# Mutating a minibinder against a Rokubacteria protein

Our target is a carboxymuconolactone decarboxylase-like domain-containing protein from unclassified Candidatus Rokubacteria.

Target: MRHATPRLSPLPDAALTPDQREVLTKARGHLASVNVLDTVVRHPDLLRRWLPFFNHVLHKSALPARDREVLILRIGRLCGAAYEWAQHVPWAERAGLTADEIHGIAAGADAAVWSDAHDRALLRAGDQLHRATMLDDATWTALAARYGTAQLMDVVFTVGQYRLVSAALNTLGVRLDAYLRAYPSP

Starting binder: GLYLPDDSPLMKEIKEDRKKAPPKQKKAYKKYVKKNGLKEGTPEFYRAFAKFLVDYYRDNFLEVLDKDD

Backbone model:
Amino acid sequence: MRHATPRLSPLPDAALTPDQREVLTKARGHLASVNVLDTVVRHPDLLRRWLPFFNHVLHKSALPARDREVLILRIGRLCGAAYEWAQHVPWAERAGLTADEIHGIAAGADAAVWSDAHDRALLRAGDQLHRATMLDDATWTALAARYGTAQLMDVVFTVGQYRLVSAALNTLGVRLDAYLRAYPSP
Amino acid sequence: GLYLPDDSPLMKEIKEDRKKAPPKQKKAYKKYVKKNGLKEGTPEFYRAFAKFLVDYYRDNFLEVLDKDD
């Protein structure tokens, strides 16, 4: 990782204002520290308003968990966001993605592991939203063969959310938490 | 795969993370230690802690918000 000193360091607990502590405590729940949360809490109003959408994408999405993680890992890879990738590999594994499939997400839609047209369309969706800010008709049609309206919208908003997350991570220089550095992602 | 050399800056960070862990996390890890026969203070203890955190953070990220009203 190139960021030994991030542009914005995570706030230590001793430095939190009462407002920052309130929103960060809610965001962390039972977790100790999370570098991305502890950094974004520097702007507590932003974090407070961002958390409901984080929660939607991660816990209340219309997408199956597996498909959600394909999109998140793909956009993180395209954005060069090592933090997002490392954070989500364990989520992808829990959602049933194999090691070969995770390598295939990094490689893209044309990787040999993708025998399902739906999976290839998910990868293309990440690519197109990133590069063209739009799905083409073929990708839309392929996804719509399996997905309804809410799921199609969640494709767009999941990729959009994690492109935004990637930009924040890269620009602010958020370092991988130590436990993630101890378990390097594929 | 696990990358945590015994006398590394990263091992020092993991040891600090264990020291600073909140009570609920420490309690959960104590159960894990007992179940797996780990000896406190050994490099194996801290390697296991890092692995535990991967799973713990995955399983608990924003879970409090998931249970909103």
């Amino acid at each position: 990782m190139r960021h030994a000193t991030p542009r914005l360091s995570p706030l230590p607990d001793a430095a939190l204002t009462p407002d920052q502590r309130e929103v960060l405590t809610k965001a962390r729940g039972h977790l100790a520290s999370v570098n991305v949360l502890d950094t974004v809490v520097r702007h507590p109003d932003l974090l407070r308003r961002w958390l409901p959408f984080f929660n939607h994408v991660l816990h209340k999405s219309a997408l199956p968990a597996r498909d959600r993680e394909v999109l998140i890992l793909r956009i993180g890879r395209l954005c060069g966001a090592a933090y997002e990738w490392a954070q989500h590999v364990p989520w992808a594994e829990r959602a049933g993605l194999t090691a070969d499939e995770i390598h295939g997400i990094a490689a893209g839609a044309d990787a040999a592991v993708w025998s399902d047209a739906h999976d290839r369309a998910l990868l293309r969706a990440g690519d197109q939203l990133h590069r063209a800010t739009m799905l083409d008709d073929a990708t839309w049609t392929a996804l719509a063969a399996r997905y309804g309206t809410a799921q199609l919208m969640d494709v767009v908003f999941t990729v959009g959310q994690y492109r935004l997350v990637s930009a924040a991570l890269n620009t602010l220089g958020v370092r991988l938490d130590a436990y993630l550095r101890a378990y390097p992602s594929p | 795969g696990l990358y945590l050399p015994d006398d590394s800056p990263l091992m020092k960070e993991i040891k600090e993370d264990r020291k600073k862990a909140p009570p609920k996390q420490k309690k959960a890890y104590k159960k894990y230690v007992k179940k797996n026969g780990l000896k406190e203070g050994t490099p194996e203890f801290y390697r296991a802690f890092a692995k535990f955190l991967v799973d713990y953070y995955r399983d608990n990220f924003l879970e409090v918000l998931d249970k909103d009203d």

Every structure and binding outcome here is a computer prediction, not a measurement.

## L2I

We begin with binder Leu2, a loop residue resting on the target's Ala182 and Tyr183. The I2 side chain we put there is its isomer, isoleucine, and this L2I variant is predicted to outperform the starting design. Ile2 keeps only the Tyr183 contact, so the contacts don't explain the gain. It becomes the incumbent.

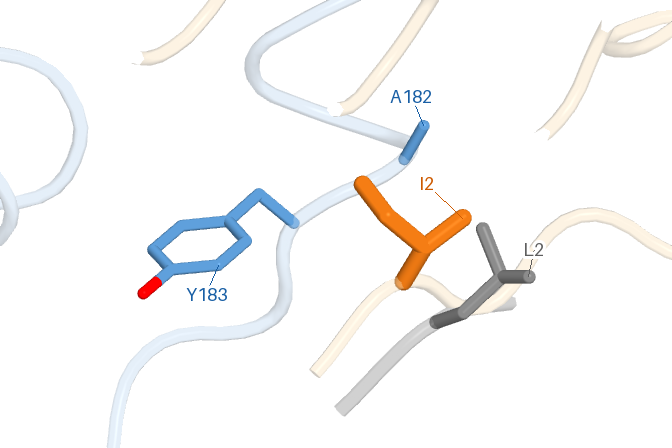
L2I beside target Ala182 and Tyr183, with the old side chain gray, the new one orange and target residues blue. Dashes in these pictures mark polar contacts in a single prediction; the discussion ignores those that don't recur across predictions.

## V54R

Val54, in the binder's third helix, lies against target Pro90, Tyr179 and Tyr183. It would seem that V54R lowers predicted affinity. Arginine keeps those partners and adds a salt bridge to target Glu93, but binder Tyr3 loses its hold on Ala182 and Pro184, which may offset the benefit.

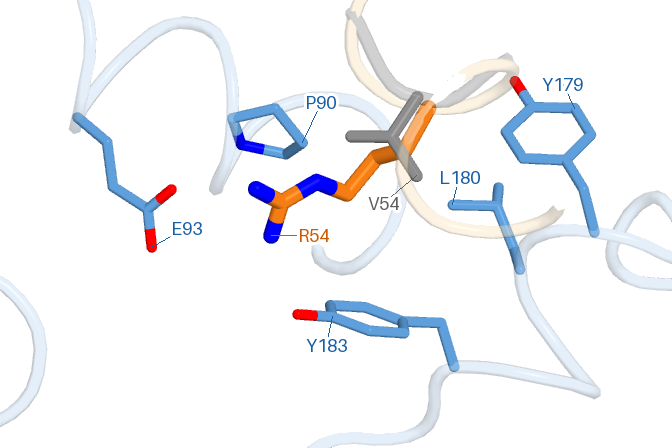
V54R with target Pro90, Glu93, Tyr179 and Tyr183.

## D59E

On the same helix, Asp59 forms a salt bridge with target Arg94. With D59E, the complex is expected to form less readily. The bridge survives, but another, from binder Asp66 to target Lys60, disappears. Perhaps the longer side chain shifts the following loop.

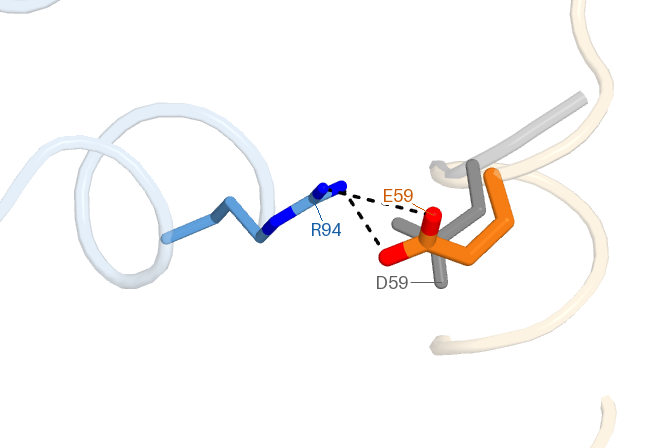
D59E with target Arg94.

## Y57N

Tyr57, also in helix three, touches target Leu31, Val34 and Tyr179 and hydrogen-bonds to the backbone of Ala32 and Ser33. With Y57N, the modelled association is favored over the incumbent's. Asparagine still meets Leu31 and now hydrogen-bonds to Tyr179, so a compact polar group may fit more comfortably here. We carry it forward.

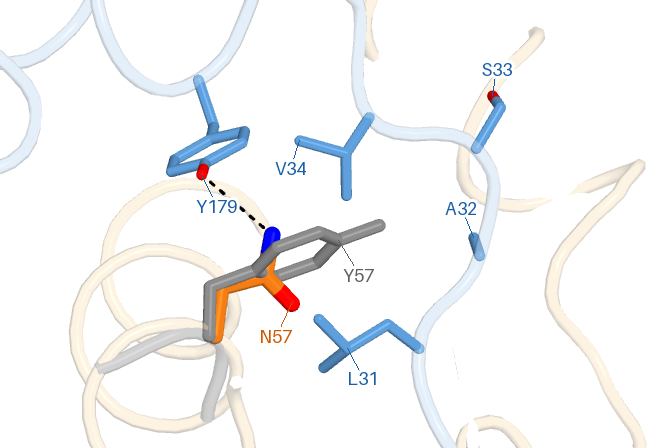
Y57N with target Leu31, Ala32, Ser33, Val34 and Tyr179.

## L62Q

In the binder's tail, Leu62 sits against target Ala27 and Phe54. The L62Q variant is predicted to perform far worse than the incumbent. Glutamine touches target His59 instead, and the tail's contacts rearrange. A polar amide probably makes a poor partner for that hydrophobic patch.

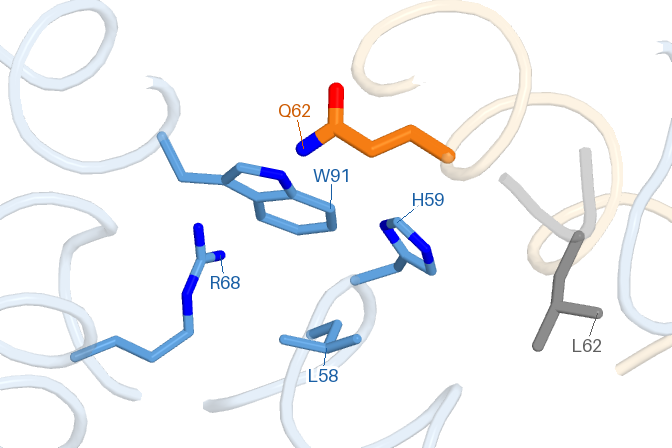
L62Q, with the old binder laid onto the new pose, near target Leu58, His59, Arg68 and Trp91.

## L10A

Over in the first helix, Leu10 covers target Ala178, Arg181 and Ala182. L10A leaves computed affinity much lower. Alanine reaches only Ala182, and binder Tyr3 loses its backbone hydrogen bond to that residue. Leucine's bulk likely steadies this end of the interface.

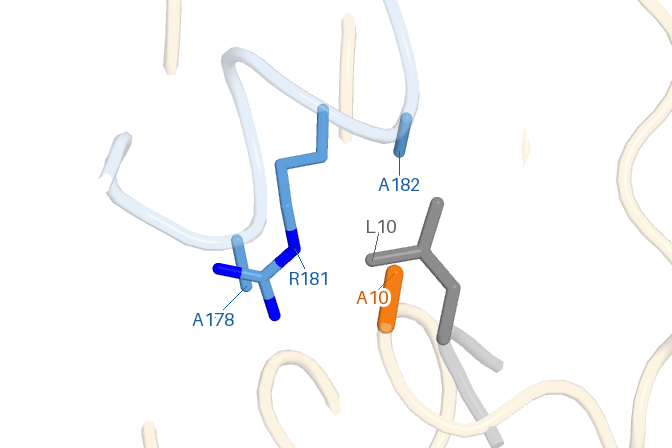
L10A with target Ala178, Arg181 and Ala182.

## I2L, D6E, F49Y and N57Y

This round reverses two mutations and adds two. Binder Ile2 touches target Ala182 and Tyr183, Asn57 meets Leu31 and Tyr179, and Asp6 and Phe49 have no lasting target contact.

With all four, the complex is expected to form far less readily. Leu2 moves to Pro184, Tyr57 regains its old partners, and Glu6 and Tyr49 still make no steady contact. Undoing two earlier gains plausibly hurts, but we can't apportion the blame.

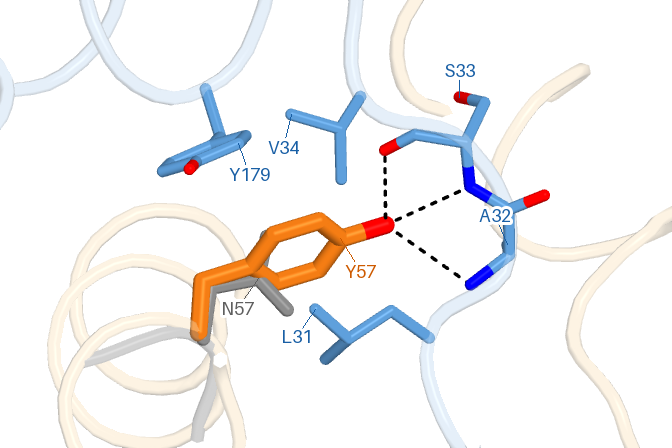
N57Y with target Leu31, Ala32, Ser33, Val34 and Tyr179.

## D59Y

Back to binder Asp59 and its salt bridge with target Arg94. With D59Y, the modelled association is strongly disfavored relative to the incumbent. Tyrosine lies against Arg94 and hydrogen-bonds to it, but brings no charge. Taken with D59E, this suggests that both charge and short length matter.

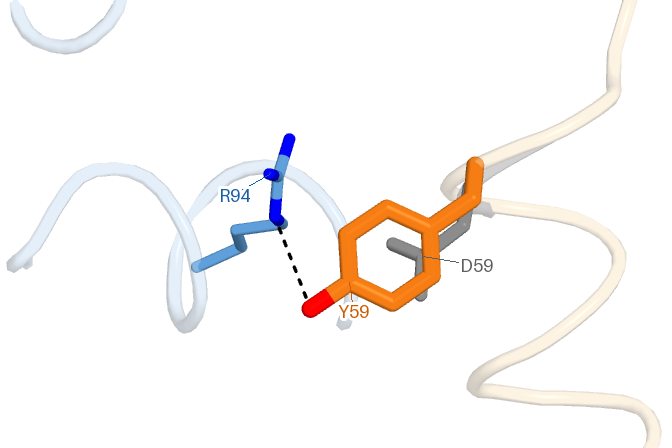
D59Y with target Arg94.

## F61S

Phe61, in the binder's tail, nestles among target Leu31, Leu37, Leu58 and Trp91, while its backbone hydrogen-bonds to His59. The F61S variant performs far worse than the incumbent in the prediction. Serine merely grazes Leu31, His59 and Trp91, presumably leaving a hydrophobic pocket unfilled.

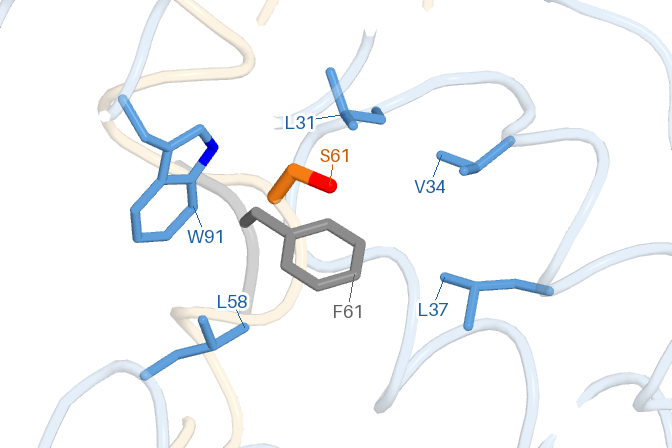
F61S with target Leu31, Val34, Leu37, Leu58 and Trp91.

## L62Y

Consider binder Leu62 again, against target Ala27 and Phe54. L62Y appears to lower predicted affinity. Tyrosine reaches target Leu37, Leu51, Phe54 and Leu58, while binder Phe61 loses Leu58. The two rings may compete for space. Still, tyrosine costs less than glutamine, as we might expect at a hydrophobic site.

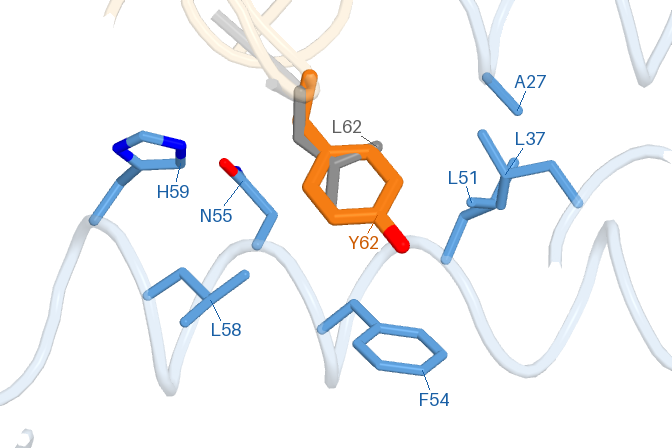
L62Y with target Ala27, Leu37, Leu51, Phe54 and Leu58.

## L65V

Further along the tail, Leu65 contacts target Lys26, Leu51 and Asn55. With L65V, the complex is expected to form about as readily. Valine retains only Leu51, but the backbone of binder Leu62 gains a hydrogen bond to Asn55, which may compensate. The incumbent stays.

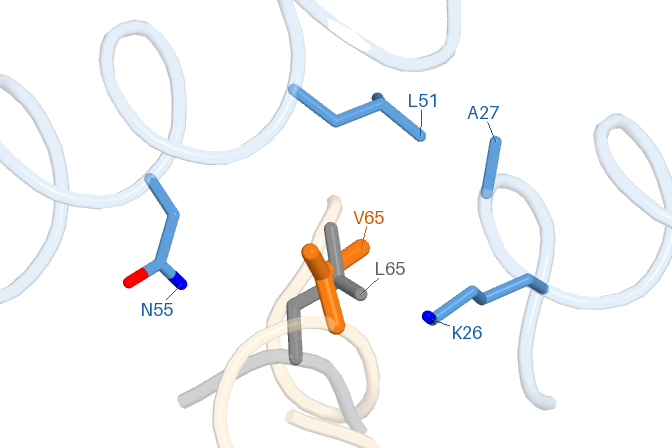
L65V with target Lys26, Ala27, Leu51 and Asn55.

## Y3N, A50V, V54R and L65F

Binder Tyr3 touches target Pro184 and shares a backbone hydrogen bond with Ala182. Ala50, in helix three, only brushes Tyr179 and Ala182. Val54 lies on Pro90, Tyr179 and Tyr183, and Leu65 on Lys26, Leu51 and Asn55.

With these four mutations, the modelled association is favored over the incumbent's, and all are carried forward. Asn3 preserves the tyrosine's contacts, Val50 settles against Tyr179, Ala182 and Tyr183, Arg54 bridges to Glu93, and Phe65 adds Pro52.

Remember that V54R lost on its own. This time binder residue 3 keeps its backbone bond, so context may matter, or the other mutations may outweigh a cost. We can't credit any single one.

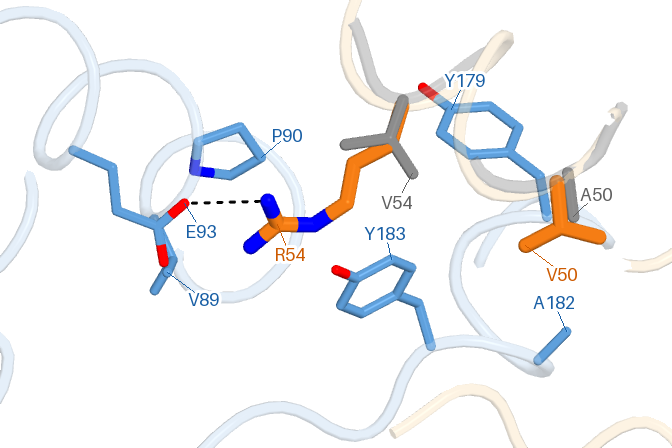
V54R and A50V with target Pro90, Glu93, Tyr179, Ala182 and Tyr183.

## Q25E, E63S, F65L and K67E

Gln25, in the binder's second helix, skims target His30, Leu31 and Ala32. In the tail, Glu63 hydrogen-bonds to His59, Phe65 covers Lys26, Leu51, Pro52 and Asn55, and Lys67 has no persistent partner.

This variant is predicted to perform worse than the incumbent. Ser63 loses the hydrogen bond, Leu65 gives up Pro52, and Glu25 and Glu67 make only glancing contacts. Binder Asn3 also loses its backbone bond. Any of these could contribute.

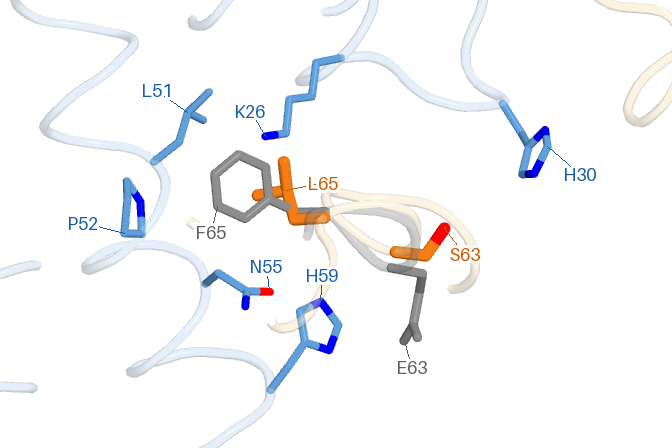
F65L and E63S with target Lys26, His30, Leu51, Pro52, Asn55 and His59.

## L53K

Leu53, in helix three, leans on target Tyr179. L53K seems to leave computed affinity lower. Lysine still touches the ring, but binder Val50 loses Ala182, and Tyr56 loses its hydrogen bond to the backbone of target His30. A flexible, charged side chain may seat this helix less well.

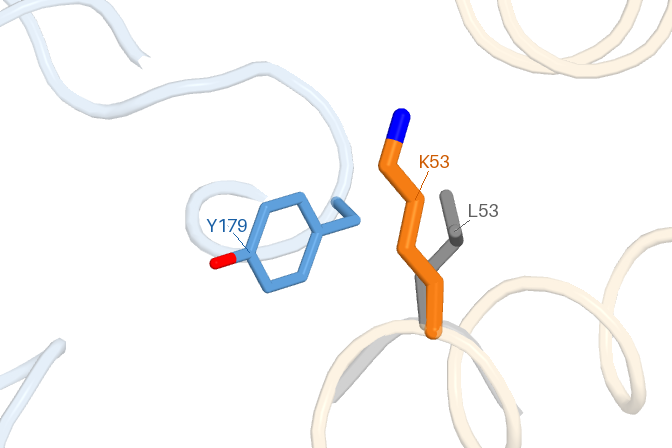
L53K with target Tyr179.

## L10R

We return to binder Leu10, over target Ala178, Arg181 and Ala182. With L10R, the complex is expected to form far less readily. Arginine loses both alanines and puts its positive charge beside Arg181, where repulsion is likely. Together with L10A, this argues for a sizeable, nonpolar side chain.

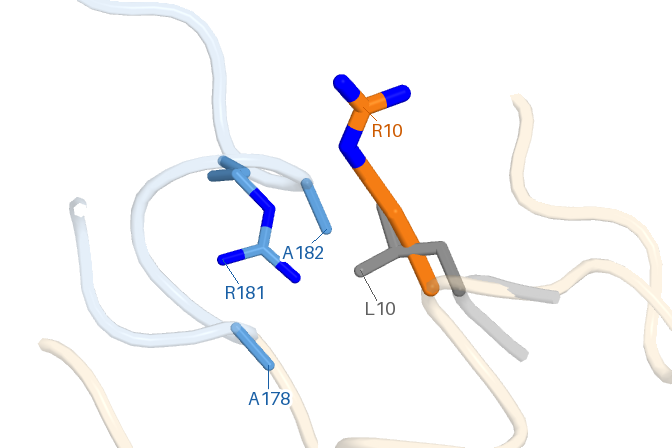
L10R with target Ala178, Arg181 and Ala182.

## What this target wants

The best design comes from round twelve and carries L2I, Y3N, A50V, V54R, Y57N and L65F. It is predicted to bind far better than the start, with a confidently modelled interface.

Final binder: GINLPDDSPLMKEIKEDRKKAPPKQKKAYKKYVKKNGLKEGTPEFYRAFVKFLRDYNRDNFLEVFDKDD

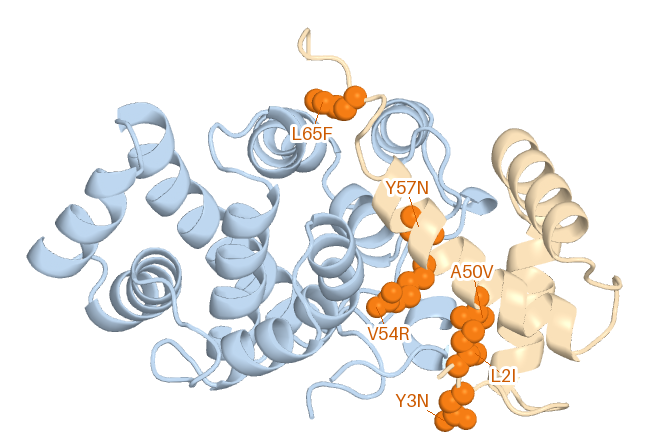
The final complex, with the target pale blue, the binder pale orange and side chains that differ from the start as orange spheres.

The predictions favor hydrophobic anchors at both ends of the binder. Leu10 covers target Ala178 and Ala182, while Phe61 fills the pocket by Trp91 and Leu62 meets Ala27 and Phe54. Between them, the binder does best with Leu53 and a compact Asn57 against target Tyr179, and a short, acidic Asp59 facing Arg94.

Isoleucine is preferred to leucine at binder position 2, and position 65 tolerates hydrophobic side chains of different sizes. Asn3, Val50, Arg54 and Phe65 are supported only as a set.

The predictions disfavor shrinking the anchors, making them polar, crowding Phe61 with a second ring, or placing positive charge beside target Arg181. And an added salt bridge or wider contact is no guarantee of a gain, so always check what the rest of the interface gives up.